Designing a minibinder for a Stage 0 sporulation protein A homolog

The starting design is a 66-residue minibinder that lays two helices against its target, a bacterial Stage 0 sporulation protein A homolog. Every structure and outcome here is computed, and nothing has been measured.

Target sequence: MESIRILMAEDDDVDAMAIQRGFREAKILNEFVRAKDGIEALEIMRGQNGHKTIAPPYVVLLDLNMPRMDGFAFLDELRQDEKLQQMVVFVLTTSKDDEDRMRAYSKCIAGYIVKSEAGKGFANLIAMLDYYWRIVILP

Starting design: NKELAKRLRKNWKDGMKDFHKMLDDWLQEYYPGDKQLRKDMRNGFRRLFDMKEKDHEKYLKKLAAQ

On the binder's first helix, Phe19, Met22, Leu23 and Trp26 cover a largely nonpolar target surface that includes Leu125, Met128 and Tyr132. On the second, Met41 meets target Gly111, Phe45 lies against target Phe90, Ala110 and Leu129, and Asp40 forms a salt bridge with target Arg101. Throughout, residues numbered up to 66 are the binder's and higher ones are the target's. Each mutant is made from the baseline, the best design so far.

Q: Is the mutant with Leu23→Tyr, Trp26→Tyr and Lys52→Arg a better binder than the starting design?

A: No, it is predicted to be poorer. Tyr23 keeps leucine's contact with target Met128 and adds Leu125, Tyr26 preserves the tryptophan's contacts, and Arg52 reaches target Gln86 as well as Trp133. Binder Asn11 loses its hydrogen bond to the backbone of target Val136, but the contacts offer no clear explanation for the decline.

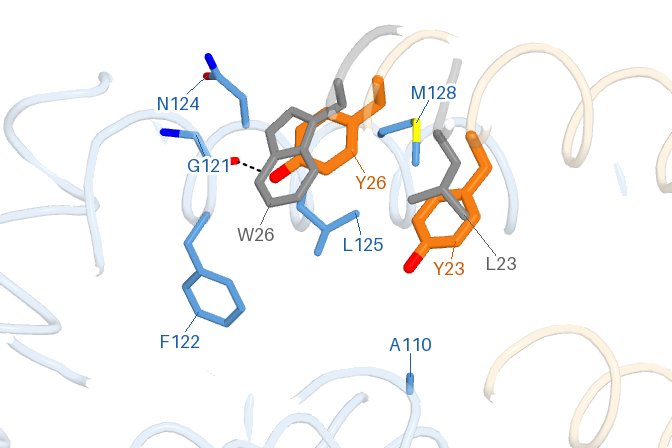
Trp26→Tyr and Leu23→Tyr near target Gly121, Leu125 and Met128, with old side chains in gray, new ones in orange and target residues in blue. These views use one predicted model apiece and draw its polar contacts as dashes; the description keeps to bonds found in a majority of the models.

Q: Are Trp12→Phe, Trp26→Tyr and Lys52→Arg together likely to strengthen binding?

A: No, they are predicted to be about neutral, so the baseline stays. Phe12 rests on target Val136 as tryptophan does. Tyr26 keeps the hydrogen bond to the backbone of target Gly121 while trading Met128 for Asn124, and Arg52 stays on Trp133. This casts suspicion on Tyr23 in the previous mutant, although Phe12 could be offsetting a cost here.

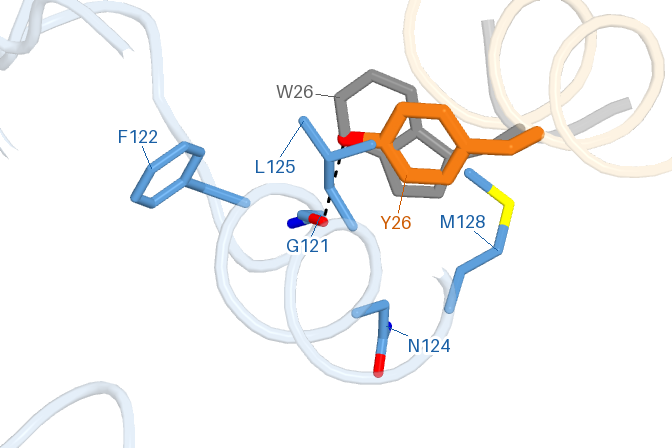
Trp26→Tyr beside target Gly121, Asn124, Leu125 and Met128.

Q: Is Met41→His a neutral change as far as binding goes?

A: No, it is predicted to be very detrimental. Methionine lies against target Gly111, in a strand, whereas the histidine mutant cannot be placed reliably on the target. A polar ring may be a poor match for this nonpolar patch.

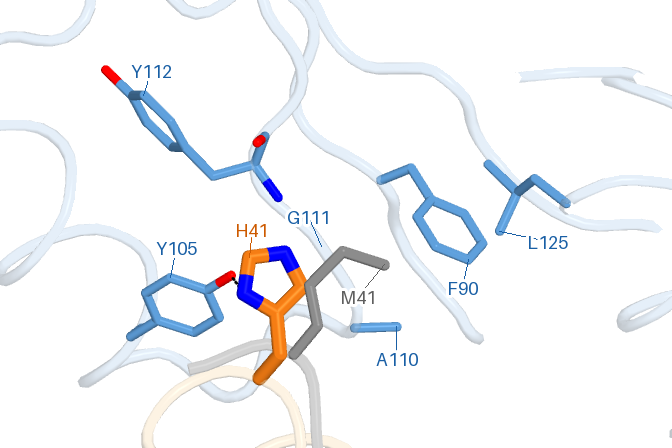
Met41→His with target Phe90, Gly111 and Leu125.

Q: Does the mutant with Asn11→Arg, Trp12→Phe and Met41→Trp bind better than the baseline?

A: Yes, it is predicted to, and it becomes the new baseline. Trp41 keeps the contact with target Gly111 and extends to Phe90, Ile113 and Leu125. Phe12 touches target Ile135 as well as Val136, while Arg11 gives up asparagine's hydrogen bonds to their backbones and finds no lasting partner. Glycine has no side chain, so a large, mostly nonpolar ring plausibly fills room above it that histidine cannot. Still, no edit can be credited separately.

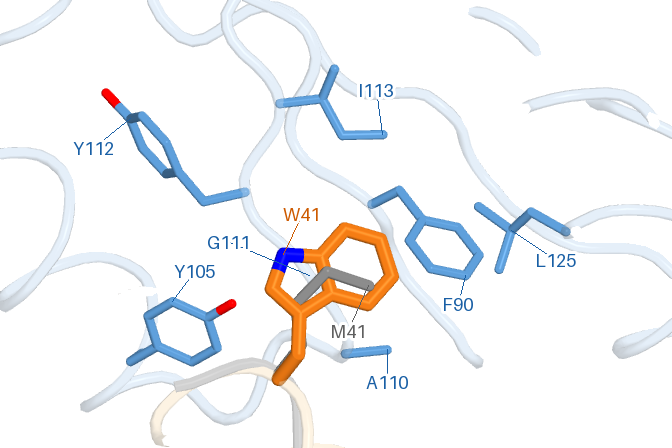
Met41→Trp among target Phe90, Gly111, Ile113 and Leu125.

Q: Are Leu8→Asp, Gly44→Met and Phe45→Leu likely to strengthen binding?

A: No, they are predicted to weaken it greatly, and no dependable bound arrangement emerges. In the baseline, Leu8 touches target Pro139, Gly44 grazes Ile109 and Ala110, and Phe45 spans Phe90, Ala110, Leu129 and Tyr132. A charge at position 8, crowding at 44 or thinner packing at 45 could each be responsible.

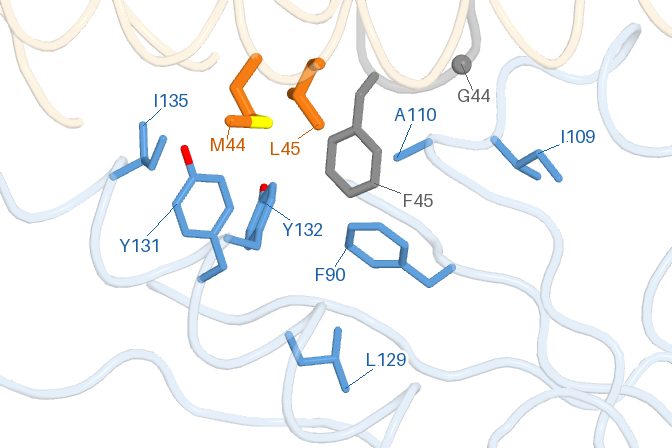
Phe45→Leu and Gly44→Met with target Phe90, Ile109, Ala110 and Leu129.

Q: Is Phe49→Tyr neutral for binding?

A: Yes, it is predicted to be neutral, and it is not kept. Phenylalanine contacts target Tyr132 and Val136, while tyrosine settles against nothing, and binder Phe45 also loses Tyr132. Binder Met16 gains contact with target Tyr132 and Ile135, which may compensate.

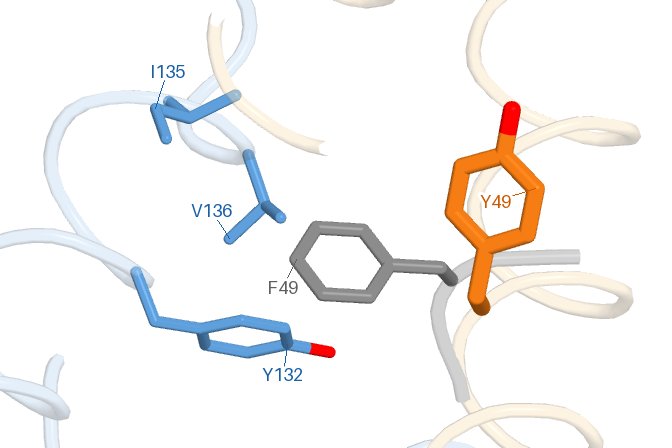
Phe49→Tyr near target Tyr132, Ile135 and Val136.

Q: Is the Tyr30→Phe mutant a better binder than the baseline?

A: No, they are predicted to be on par, so tyrosine stays. Either ring, at the end of the first helix, lies against target loop residues Lys120 and Gly121. The hydroxyl appears to contribute little.

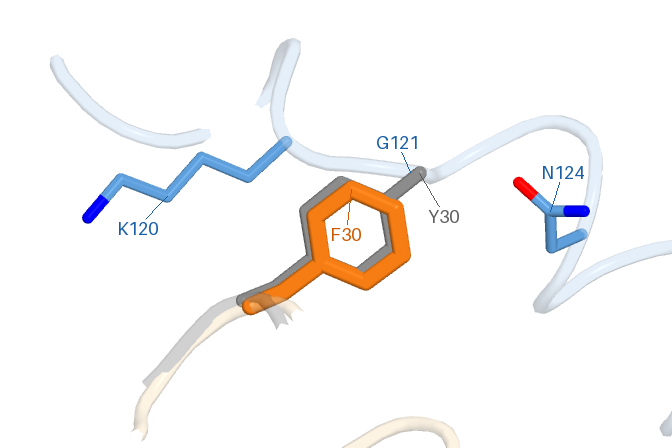
Tyr30→Phe beside target Lys120, Gly121 and Asn124.

Q: Is Met51→Gln likely to strengthen binding?

A: No, it is expected to weaken it. Both side chains touch target Gln86, but elsewhere on the second helix Phe45 loses target Leu129 and Tyr132, and Phe49 loses Val136. The more polar residue may shift how that helix sits.

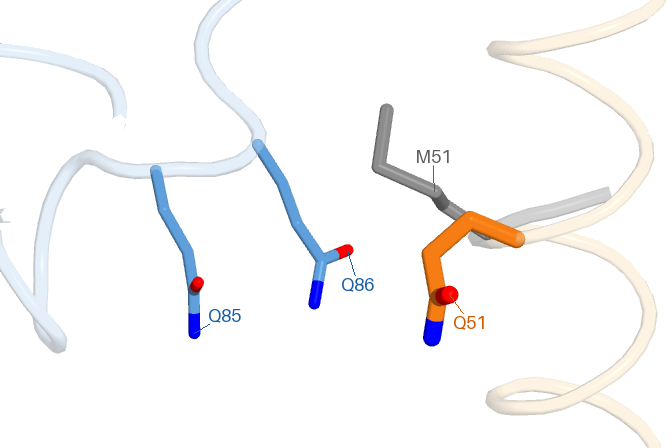
Met51→Gln beside target Gln85 and Gln86.

Q: Is the combination of Phe12→Val, Met51→Tyr and His56→Val neutral?

A: No, it is predicted to be detrimental. The smaller Val12 holds target Val136 but loses Ile135, Tyr51 adds Gln85 to Gln86, and Val56 stays on Leu138. Binder Asp18 and Phe19 both come away from target Tyr131. These losses may outweigh the gains, which include hydrogen bonds from binder Arg11 to the target backbone.

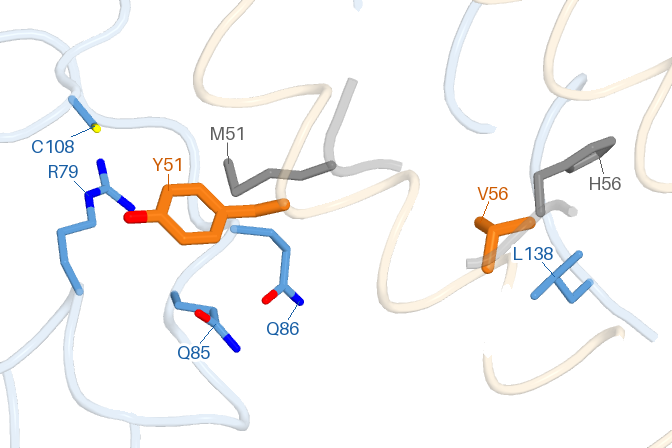
Met51→Tyr and His56→Val with target Gln85, Gln86 and Leu138.

Q: Do Trp26→Tyr, Arg47→His and Tyr59→His make a better binder than the baseline?

A: No, predicted binding is about equal, and the baseline stands. Tyr26 loses the hydrogen bond to target Gly121 but keeps the packing and adds Asn124. His47 rests on target Cys108, which arginine only brushes, and His59 keeps Leu138 but loses Pro139. Gains and losses may cancel.

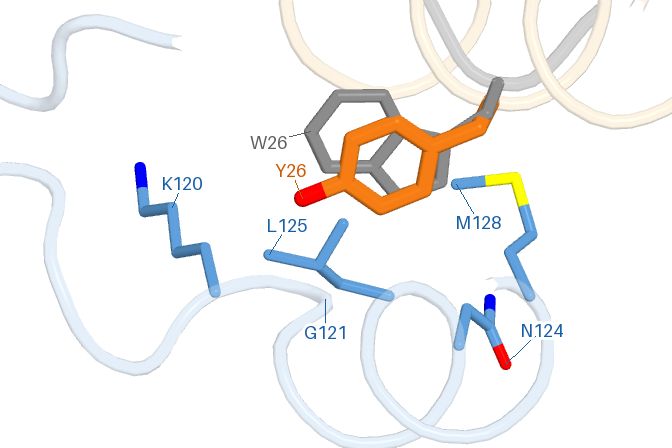
Trp26→Tyr with target Gly121, Asn124, Leu125 and Met128.

Q: Are Asp18→Tyr, Phe49→Met and Asp55→Asn likely to strengthen binding?

A: No, predicted binding falls sharply. Tyr18 and Asn55 still touch target Tyr131 and Gln86, respectively, but without the aspartates' hydrogen bonds. Met49 keeps target Tyr132 and loses Val136, and packing thins along the first helix. Carboxylates are good hydrogen bond acceptors, so removing them may matter, though the edits cannot be separated.

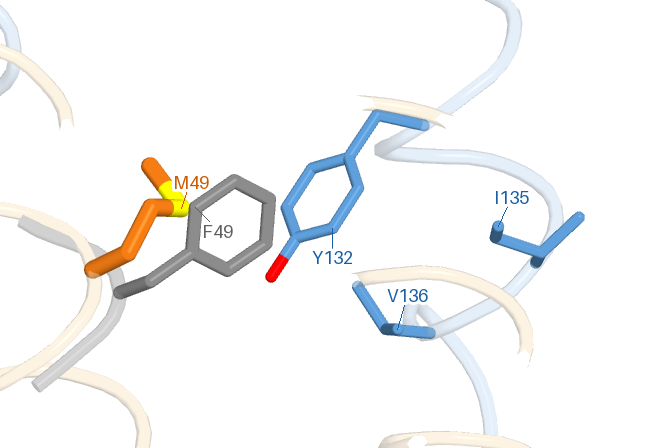
Phe49→Met near target Tyr132, Ile135 and Val136.

Q: Is Lys52→Gln a neutral change?

A: Yes, it is predicted to be, and lysine stays. Glutamine touches target Gln86 and Val136 without lysine's hydrogen bond to Gln86. Neither that bond nor the positive charge seems essential.

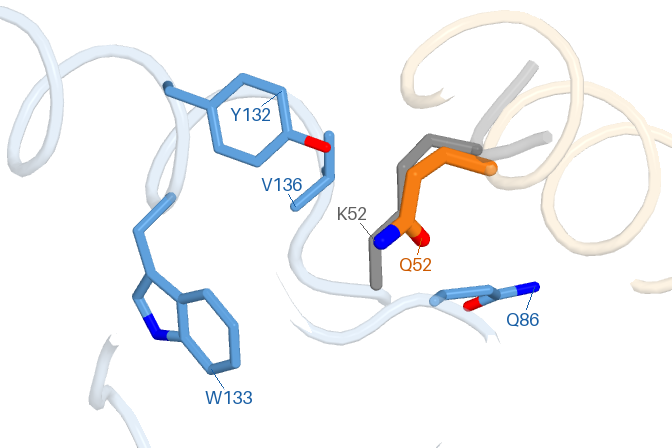
Lys52→Gln with target Gln86, Trp133 and Val136.

Q: Is the Met16→Arg mutant a better binder than the baseline?

A: Yes, it is predicted to be better, and it becomes the baseline. Both side chains only skim target Ile135, so the contacts do not explain the gain. Arginine may simply suit a partly exposed position on the first helix.

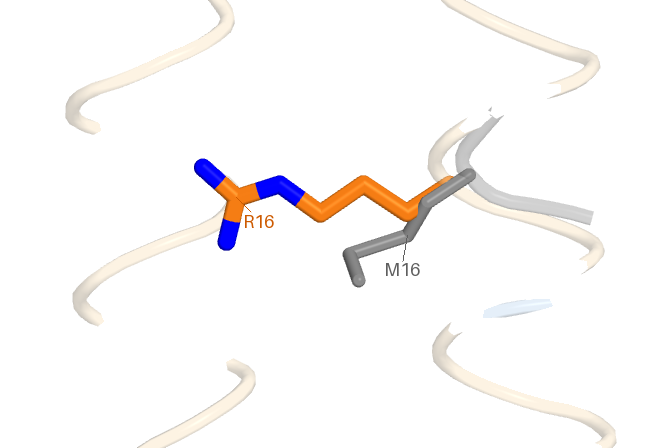
Met16→Arg, with no target residue close enough to be drawn.

Q: Are Phe12→Ala, Asp40→Glu and Phe49→Tyr likely to strengthen binding?

A: No, they are expected to weaken it severely. Ala12 loses target Ile135, and Tyr49 retains Tyr132 but loses Ile135 and Val136. Glu40 preserves the salt bridge with target Arg101. Since Phe49→Tyr alone is neutral on the earlier baseline and the Val12 mutant also fares worse, losing the ring at position 12 is a plausible but unproven cause.

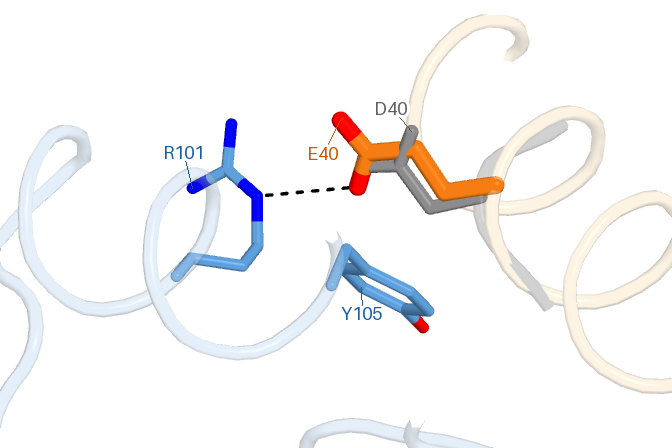
Asp40→Glu beside target Arg101 and Tyr105.

Q: Is Leu8→Lys neutral as far as binding goes?

A: No, it is predicted to be highly detrimental. Lysine lies against target Pro139, which leucine only grazes in this baseline, but binder Asp18 and Lys52 lose their hydrogen bonds to target Tyr131 and Gln86. The mutant containing Asp8 also fares far worse, so a nonpolar residue here may help hold the binder in shape.

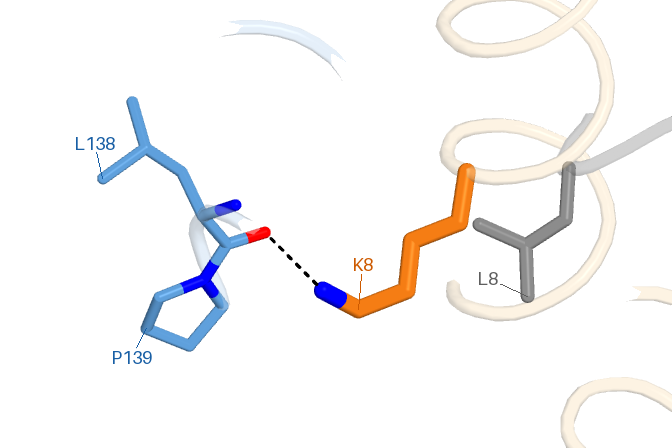
Leu8→Lys near target Leu138 and Pro139.

Q: Does the Trp26→Glu mutant bind better than the baseline?

A: No, it is predicted to bind less well. Glutamate touches only target Met128, giving up the packing against Gly121 and Leu125 and the backbone hydrogen bond. A smaller, charged side chain probably covers this nonpolar surface less well than tryptophan or tyrosine.

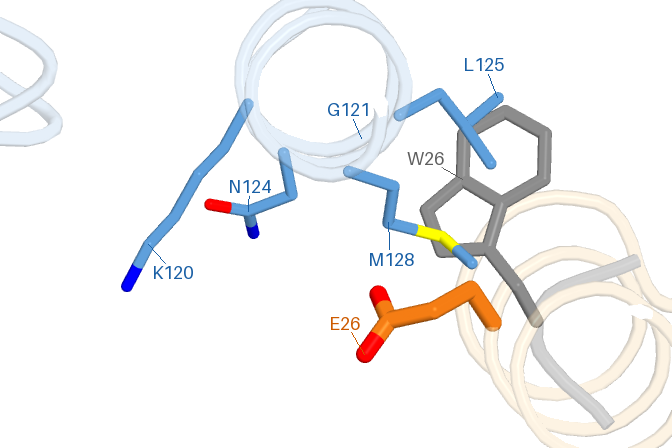
Trp26→Glu beside target Gly121, Leu125 and Met128.

The best design overall carries Asn11→Arg, Trp12→Phe, Met16→Arg and Met41→Trp. It is predicted to bind far better than the start, with a confidently modelled interface.

Final design: NKELAKRLRKRFKDGRKDFHKMLDDWLQEYYPGDKQLRKDWRNGFRRLFDMKEKDHEKYLKKLAAQ

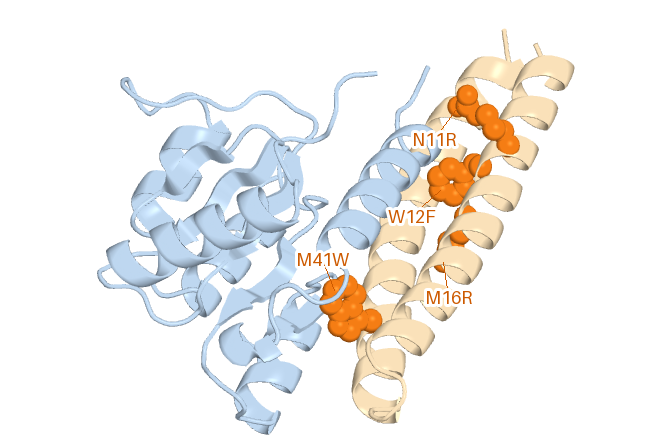
The final complex, with the target in pale blue, the binder in pale orange and side chains that differ from the start as orange spheres.

Q: What does this target want from a binder?

A: The predictions favor broad nonpolar coverage from both helices. On the first, that means aromatic rings at position 12 against target Ile135 and Val136, at 26 over Gly121, Leu125 and Met128, and at 30 beside Lys120, with binder Phe19, Met22 and Leu23 gathered around target Met128. On the second, it means Trp41 over target Gly111 and its neighbors, supported by binder Phe45, Leu48 and Phe49. The favored design also keeps polar links from binder Asp18, Asp40 and Asp55 to target Tyr131, Arg101 and Gln86, respectively. Several of these preferences rest on combined edits or on contacts alone.

Single edits favor Leu8, Arg16 and Met51, and show tolerance for Phe30, Tyr49 and Gln52. The predictions argue against a charge at position 8, glutamate at 26, histidine at 41 and glutamine at 51, and more tentatively against small side chains at 12.